Reading a minibinder's interface with a Nif11-like protein

Our starting design is a 91-residue minibinder that lays two helices against its target, a Nif11-like leader peptide family natural product from Chlorobiaceae. All structures and outcomes here are computed, and none has been tested by experiment.

Target: MSLDDARLFIDRVRSDDDFSTRLSQTETIENRLRIARVEGFEFTIEEFENALVYYGGELMNPRLARLIHSDTG

Starting design: MSRRERREEEEERELEEALERQKKLFRYVIRLIEKLPEEEQPSLLRDLAEDVITFLRLFGALASRRKIVKFVREVFSKYPELAEYVIEELQ

Computed backbone of the complex, before any changes:
Amino acid sequence: MSLDDARLFIDRVRSDDDFSTRLSQTETIENRLRIARVEGFEFTIEEFENALVYYGGELMNPRLARLIHSDTG
Amino acid sequence: MSRRERREEEEERELEEALERQKKLFRYVIRLIEKLPEEEQPSLLRDLAEDVITFLRLFGALASRRKIVKFVREVFSKYPELAEYVIEELQ
Repeated sequence: MSLDDARLFIDRVRSDDDFSTRLSQTETIENRLRIARVEGFEFTIEEFENALVYYGGELMNPRLARLIHSDTG
Repeated sequence: MSRRERREEEEERELEEALERQKKLFRYVIRLIEKLPEEEQPSLLRDLAEDVITFLRLFGALASRRKIVKFVREVFSKYPELAEYVIEELQ
């Protein structure tokens, strides 16, 4: 459905241990996506990956980020 | 095969491709760390392990535990003690 839904899903996983535990107890991506849809989050794998890139850009250790940046130079 | 089965296979393949791209990035960072003086490497490898943990806590919402364990062991294939640390943190 949207990148915003993917972002909200990730926020929910980070803040809600019970939700995270429910997801970890399912075996398939289809069932995990179904759980997300029941909770009001609808997104594609591409949207989920794009949402993670946003978090990765804010969460990666600055020393490692500088290492990657200097090598592409 | 049914439309539902095709969609499930596509979603699984997309997830595996996303994991593969991220694995390549983390392995590339390890190679960059290995170019640095040996005394600098342990702290950077630990920093990387923490970033891997953070990534997998978020991405693991869609990935099975088996995929996560395999991913960690492949990223840290040269550093098995660090791999086991990461796996323990992701229990």

The binder's first helix runs past the target's Ile29, Ile45 and Glu49 and on to Leu67 and Ile68. Its second helix crosses the target's Arg63, Asn61, Leu52 and Phe48, ending with backbone hydrogen bonds to the target's Arg32. Every edit is made in the binder, and each variant is compared with the reference, the best design so far.

Problem: Is the variant with R27E and L58I predicted to hold onto the target as well as before?

Solution: Yes, and even better. Position 27, in the first helix, has no steady target contact as Arg or Glu. In the second helix, Ile58 keeps the old leucine's packing on the target's Ile10, Arg14 and Leu52, and trades Tyr55 for Phe48 and Leu59. The branched side chain may suit this largely greasy patch, though neither edit can be credited alone. Both enter the reference.

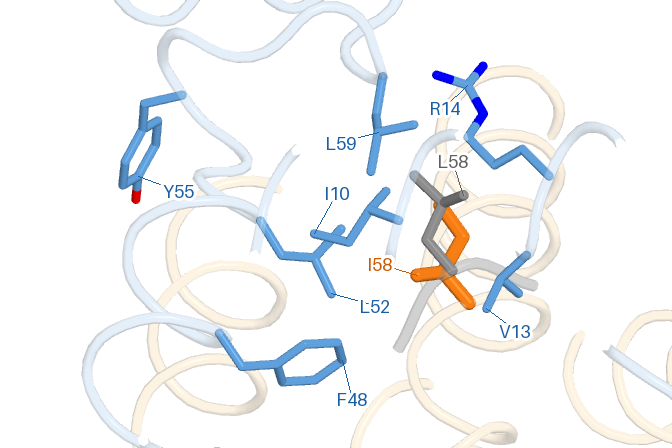
L58I near the target's Ile10, Arg14, Phe48 and Leu52, with the old side chain gray, the new one orange and target residues blue. Only one of the repeated predictions is pictured each time, with dashes for its possible hydrogen bonds; the text counts only contacts that most of the models share.

Problem: Do Y28W and I58E together reduce the binder's predicted affinity?

Solution: Yes, sharply, and no reliable bound structure emerges. In the reference, the binder's Tyr28 rests on the target's Tyr55, and tryptophan would need more room. Glu58 would bring a charge among the target's Ile10, Phe48 and Leu52, a likely cost even with Arg14 nearby. Either edit could be responsible.

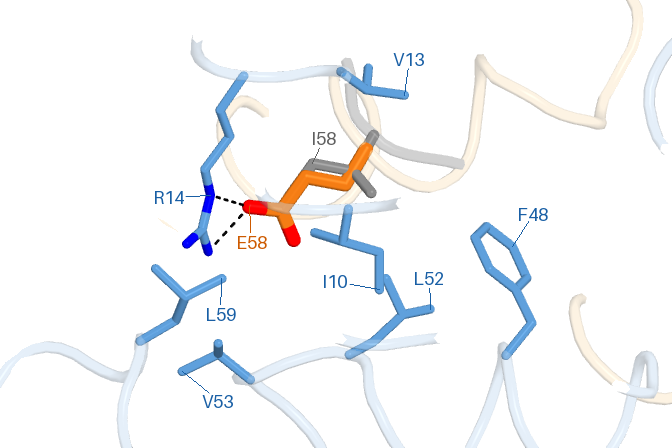
I58E beside the target's Ile10, Arg14, Phe48 and Leu52.

Problem: Could you tell me whether R21H tends to improve or spoil predicted binding?

Solution: It tends to spoil it badly, leaving the binder's placement uncertain. Arg21, in the binder's first helix, forms a salt bridge with the target's Glu49. Histidine is shorter and mostly uncharged at neutral pH, so it probably cannot maintain that pairing.

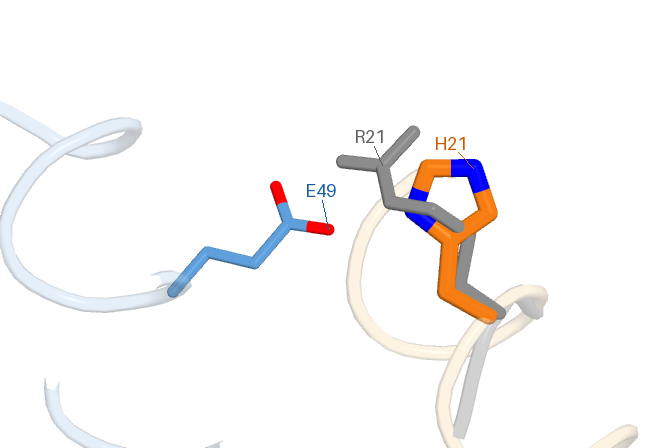
R21H and the target's Glu49.

Problem: Does the F59Y variant keep its modelled grip on the target?

Solution: No, it holds on far less well, with no trustworthy complex to inspect. The binder's Phe59, late in the second helix, packs against the target's Phe48 and Leu52. Tyrosine adds only a hydroxyl, which suggests that this spot has little tolerance for extra bulk or polarity.

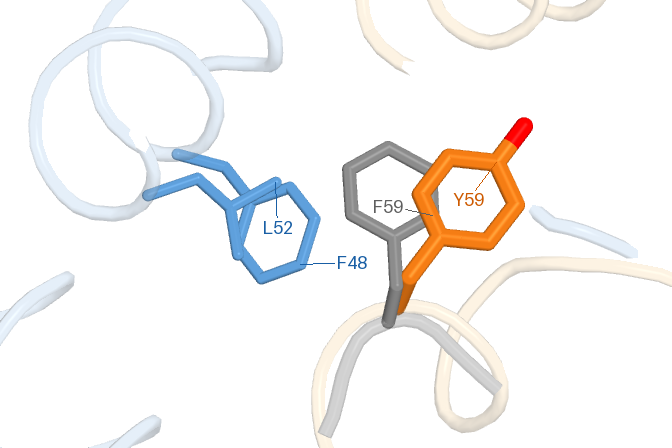
F59Y next to the target's Phe48 and Leu52.

Problem: Is the pairing of L15Q and Q22R expected to reduce affinity?

Solution: Yes, greatly, and the binder finds no convincing position. Both edits lie in its first helix, where Leu15 covers the target's Ile29 and Gln22 only grazes the target's Leu52 and Tyr54. Glutamine at 15 would make a nonpolar contact polar, while arginine at 22 adds length and charge. We cannot separate their effects.

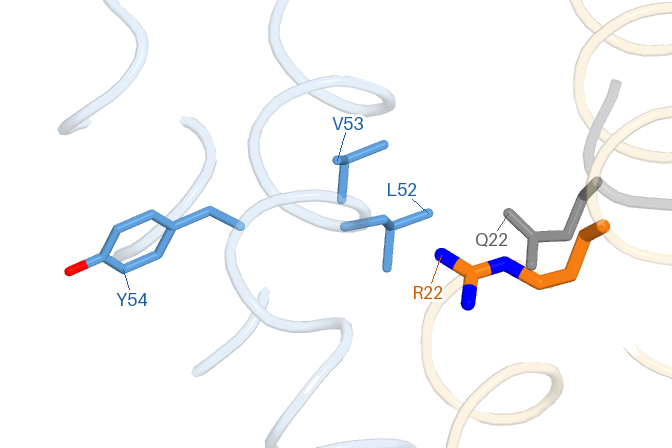
Q22R near the target's Leu52, Val53 and Tyr54.

Problem: Would you expect R21E with T54I to improve binding or spoil it?

Solution: The prediction is that they spoil it severely, and no dependable arrangement appears. Glu21 would replace the salt bridge to the target's Glu49 with two facing negative charges. The binder's Thr54 just brushes the target's Leu59. The charge reversal is the likelier culprit, although Ile54 is not tested alone.

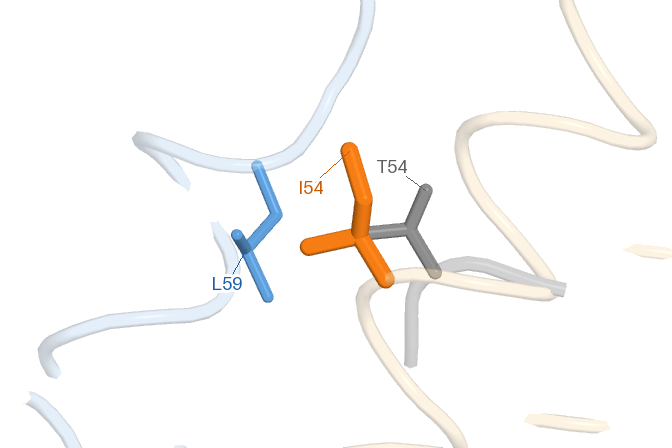
T54I and the target's Leu59.

Problem: With R21S, does the modelled binder hold on as well as before?

Solution: No, far less well, and its placement is again in doubt. Serine brings neither bulk nor a repelling charge to the target's Glu49, so simply losing the long, positive arginine appears to be enough.

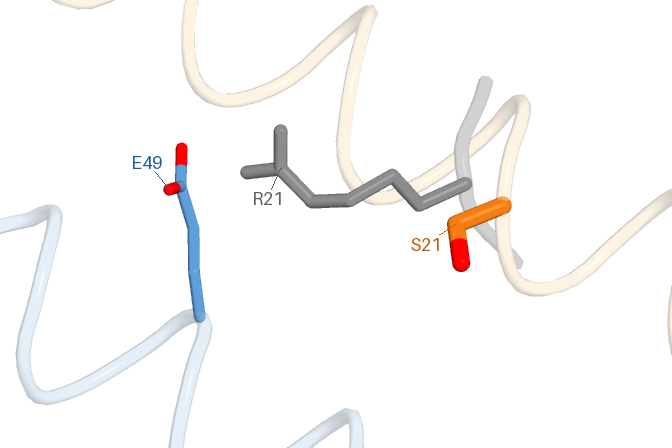
R21S and the target's Glu49.

Problem: Does D51N lower the computed affinity for the target?

Solution: Yes, by a wide margin. In the middle of the binder's second helix, Asp51 hydrogen-bonds to the target's Tyr54 and the backbone of Asn61, and packs against Met60. Asn51 bonds instead to the target's Arg14 and the backbone of Leu52, and the binder shifts, losing first-helix contacts with the target's Glu30, Tyr54 and Tyr55. Asparagine swaps an accepting oxygen for a donor group and removes the charge, which may undo an anchor that sets the binder's position.

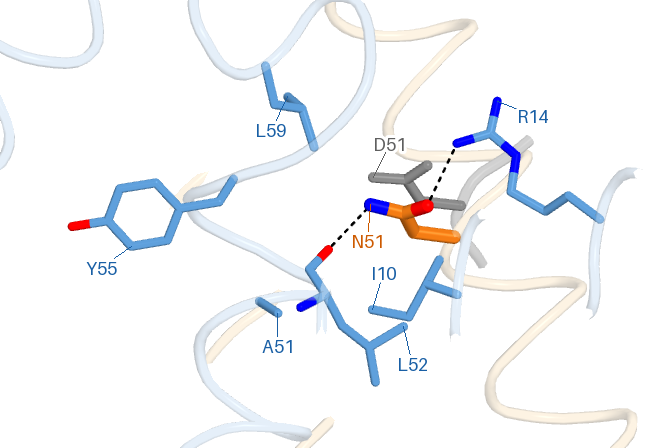
D51N near the target's Arg14, Leu52 and Tyr55, with the old binder laid onto the variant's pose.

Problem: Can you say whether L15V and L62E tend to help or harm predicted binding?

Solution: They harm it greatly, and no credible complex forms. The binder's Leu62, at the end of the second helix, sits against the target's Phe9, Leu33 and Phe48, an unwelcoming place for a carboxylate. Val15 shortens the side chain that reaches the target's Ile29. Burying a charge looks the costlier change, but both may contribute.

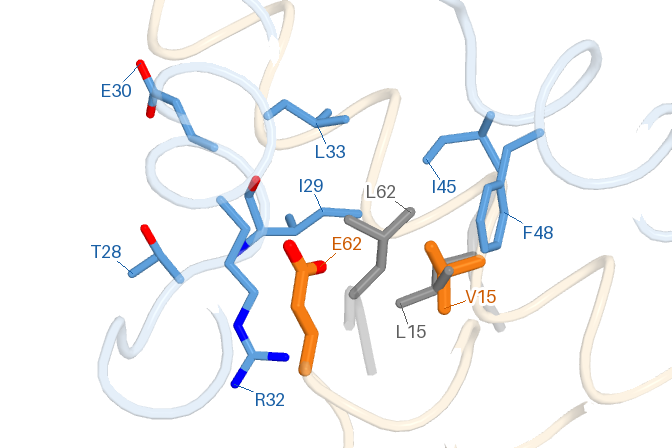
L62E and L15V, laid onto the earlier design's pose, near the target's Ile29, Leu33 and Phe48.

Problem: Is the F59M variant predicted to hold on as well as the reference?

Solution: Yes, and much better. Met59 keeps the contact with the target's Phe48 and gives up Leu52, while elsewhere the binder's Leu32 regains packing on the target's Asp71. Contacts alone do not explain so large a gain. Taken with the tyrosine result, it suggests a tight site that prefers a slim, flexible, nonpolar side chain to a ring. Met59 joins the reference.

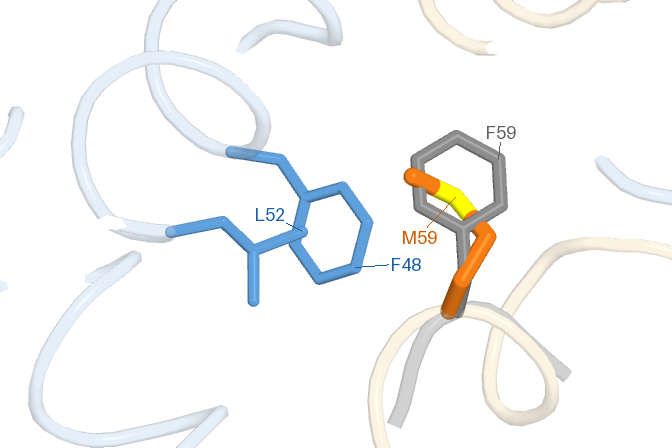
F59M next to the target's Phe48 and Leu52.

Problem: Does D47E reduce the modelled affinity?

Solution: No, it leaves it about as it is. In the binder's second helix, either acid forms a salt bridge with the target's Arg63. Glu47 hydrogen-bonds to the target's Asn61 and shifts its packing from Leu64 to Arg63. The charge pairing apparently tolerates either length, and the reference keeps Asp47.

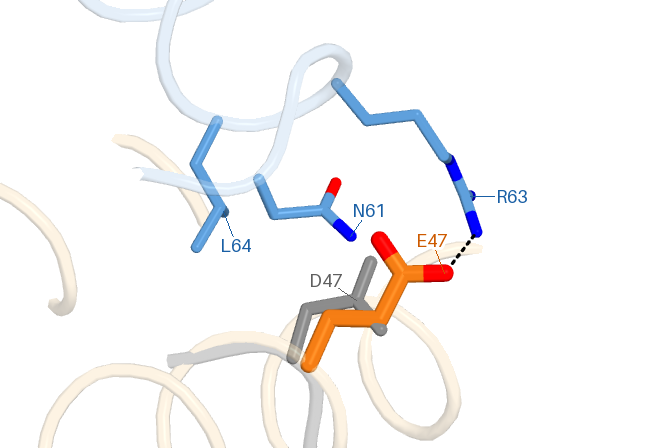
D47E among the target's Asn61, Arg63 and Leu64.

Problem: Please tell me, does E11L tend to improve or spoil computed binding?

Solution: It tends to improve it. Glu11, in the binder's first helix, lies on the target's Ile29 and Leu33, close to the like charge of Glu30. Leu11 keeps that packing and extends it to the target's Glu30 and Ile45, while the binder's Glu8 gains hydrogen bonds to the backbone of the target's Ile29 and Glu30. Relieving repulsion and covering a greasy surface plausibly both help. Leu11 is carried forward.

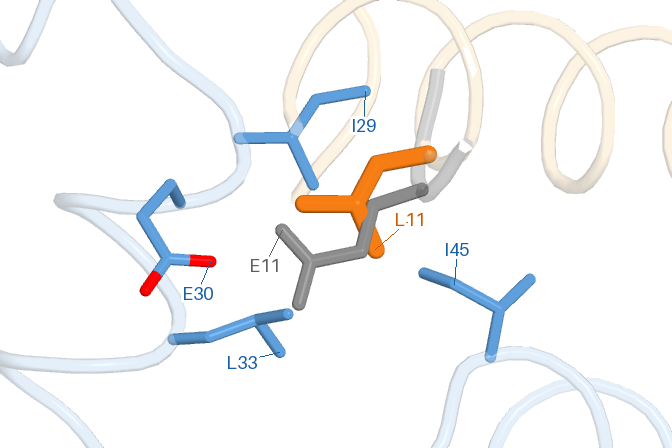
E11L among the target's Ile29, Glu30, Leu33 and Ile45.

Problem: Does the E14F variant hold on as well as before in the prediction?

Solution: No, it holds on far less well. The binder's Glu14, about a turn beyond Leu11, packs on the target's Ile45. Phe14 touches it too, along with the target's Glu46 and Glu49. The added contacts do not account for the drop, though a large nonpolar ring may be a poor neighbor for those acids.

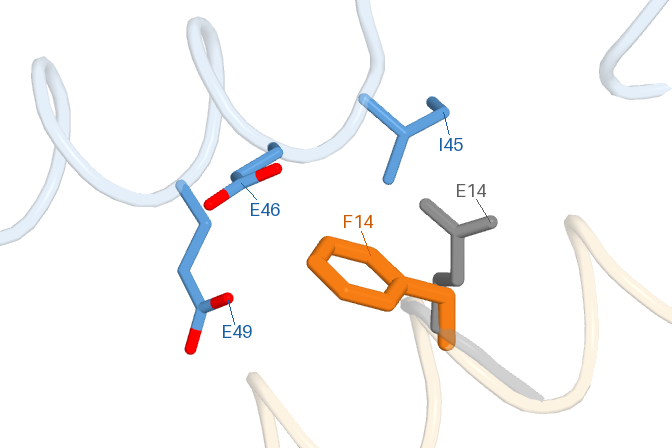
E14F beside the target's Ile45, Glu46 and Glu49.

Problem: Do A18N and R21F together cut the expected affinity?

Solution: Yes, steeply. The binder's Asn18 rests against the target's Glu49 as alanine did, but Phe21 loses the salt bridge and finds no lasting contact. A new backbone hydrogen bond from the binder's Leu62 to the target's Arg32 does not compensate. The other variants at 21 point to the missing arginine, without clearing Asn18.

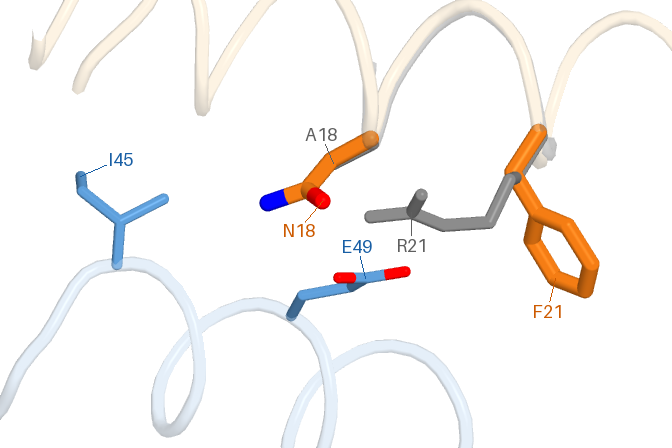
A18N and R21F near the target's Ile45 and Glu49.

Problem: I would like to know whether I58Y is predicted to improve or spoil binding.

Solution: It spoils it considerably. Tyr58 keeps the target's Ile10, Arg14 and Leu52, adds Leu59 and hydrogen-bonds to Arg14, but loses Phe48. Also gone are the salt bridge from the binder's Arg7 to the target's Glu30 and the backbone bond from the binder's Ala63 to the target's Arg32. The ring may be too large to let the helix end settle.

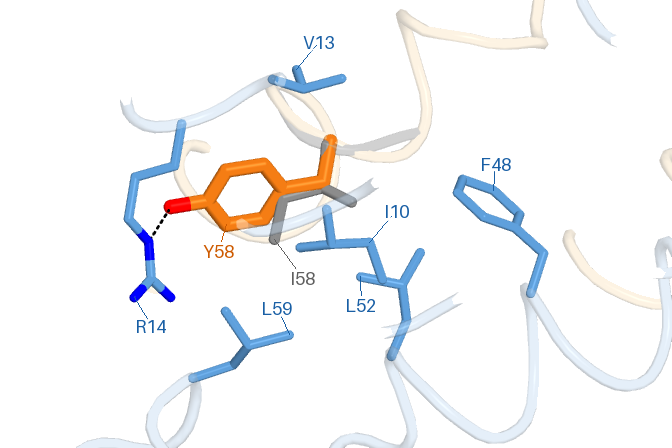
I58Y among the target's Ile10, Arg14, Phe48 and Leu52.

Problem: Is the L32R variant expected to keep its hold on the target?

Solution: Yes, about as well as before. Late in the first helix, the binder's Leu32 packs on the target's Leu67, Ile68 and Asp71. Arginine retains only Leu67 of these, but hydrogen-bonds to its backbone and to the target's Ser70, while the binder's Tyr28 loses its bond to Asp71. Gains and losses seem to cancel, so Leu32 stays.

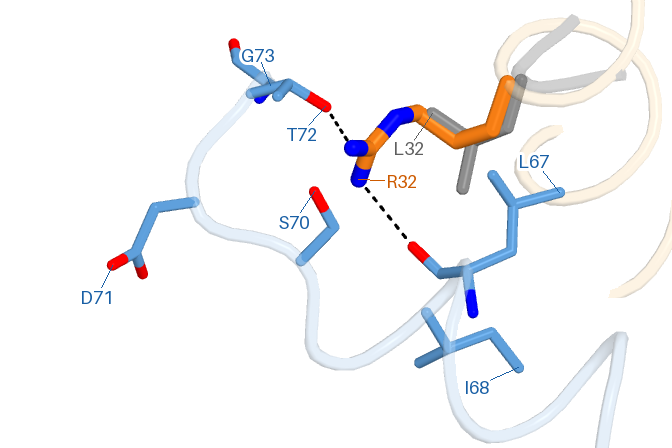
L32R near the target's Leu67, Ile68, Ser70 and Asp71.

Problem: Does A18I reduce the binder's predicted affinity?

Solution: No, it leaves it essentially unchanged. Ile18 packs on the target's Glu49 just as alanine does. The binder's Leu15 gains the target's Ile45, and its Leu62 the target's Phe9, with no clear benefit. There seems to be room here for bulk but little reward, and Ala18 stays.

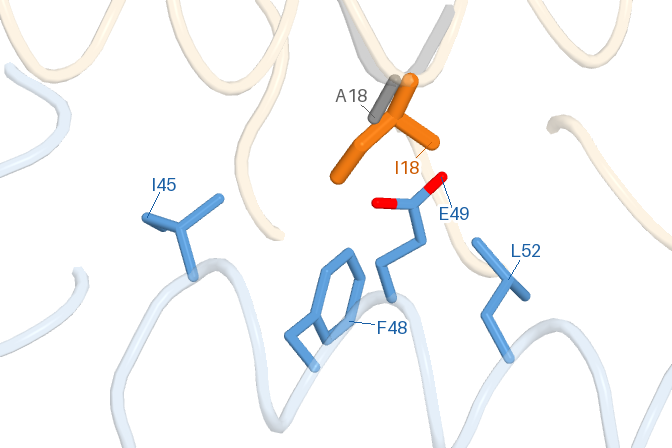
A18I near the target's Ile45, Phe48, Glu49 and Leu52.

The best design overall carries E11L, R27E, L58I and F59M. It is predicted to bind far better than the starting design, with a confidently modelled interface.

Final design: MSRRERREEELERELEEALERQKKLFEYVIRLIEKLPEEEQPSLLRDLAEDVITFLRIMGALASRRKIVKFVREVFSKYPELAEYVIEELQ

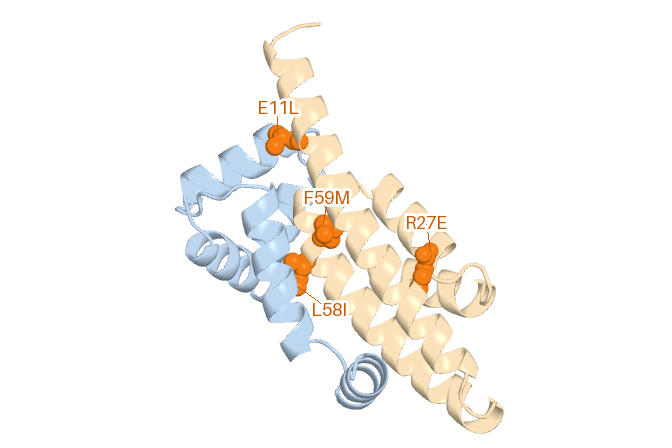
The final complex, with the target pale blue, the binder pale orange and side chains that differ from the start as orange spheres.

What does this target want from a binder? The predictions favor nonpolar, ring-free side chains around the target's Phe48: isoleucine at binder position 58, methionine at 59 and, on weaker evidence, leucine at 62. Over the target's Ile29 they favor leucine at 11, while leucine at 15 is supported only by paired edits.

They also favor keeping the binder's Arg21 opposite the target's Glu49, and its Asp51 against the target's Asn61 backbone. Binder position 47 takes either acid opposite the target's Arg63, position 32 takes leucine or arginine, and position 18 alanine or isoleucine. The changes to avoid are replacing Arg21, neutralizing Asp51, putting phenylalanine at 14 or tyrosine at 58 or 59, and probably placing an acid at 58 or 62.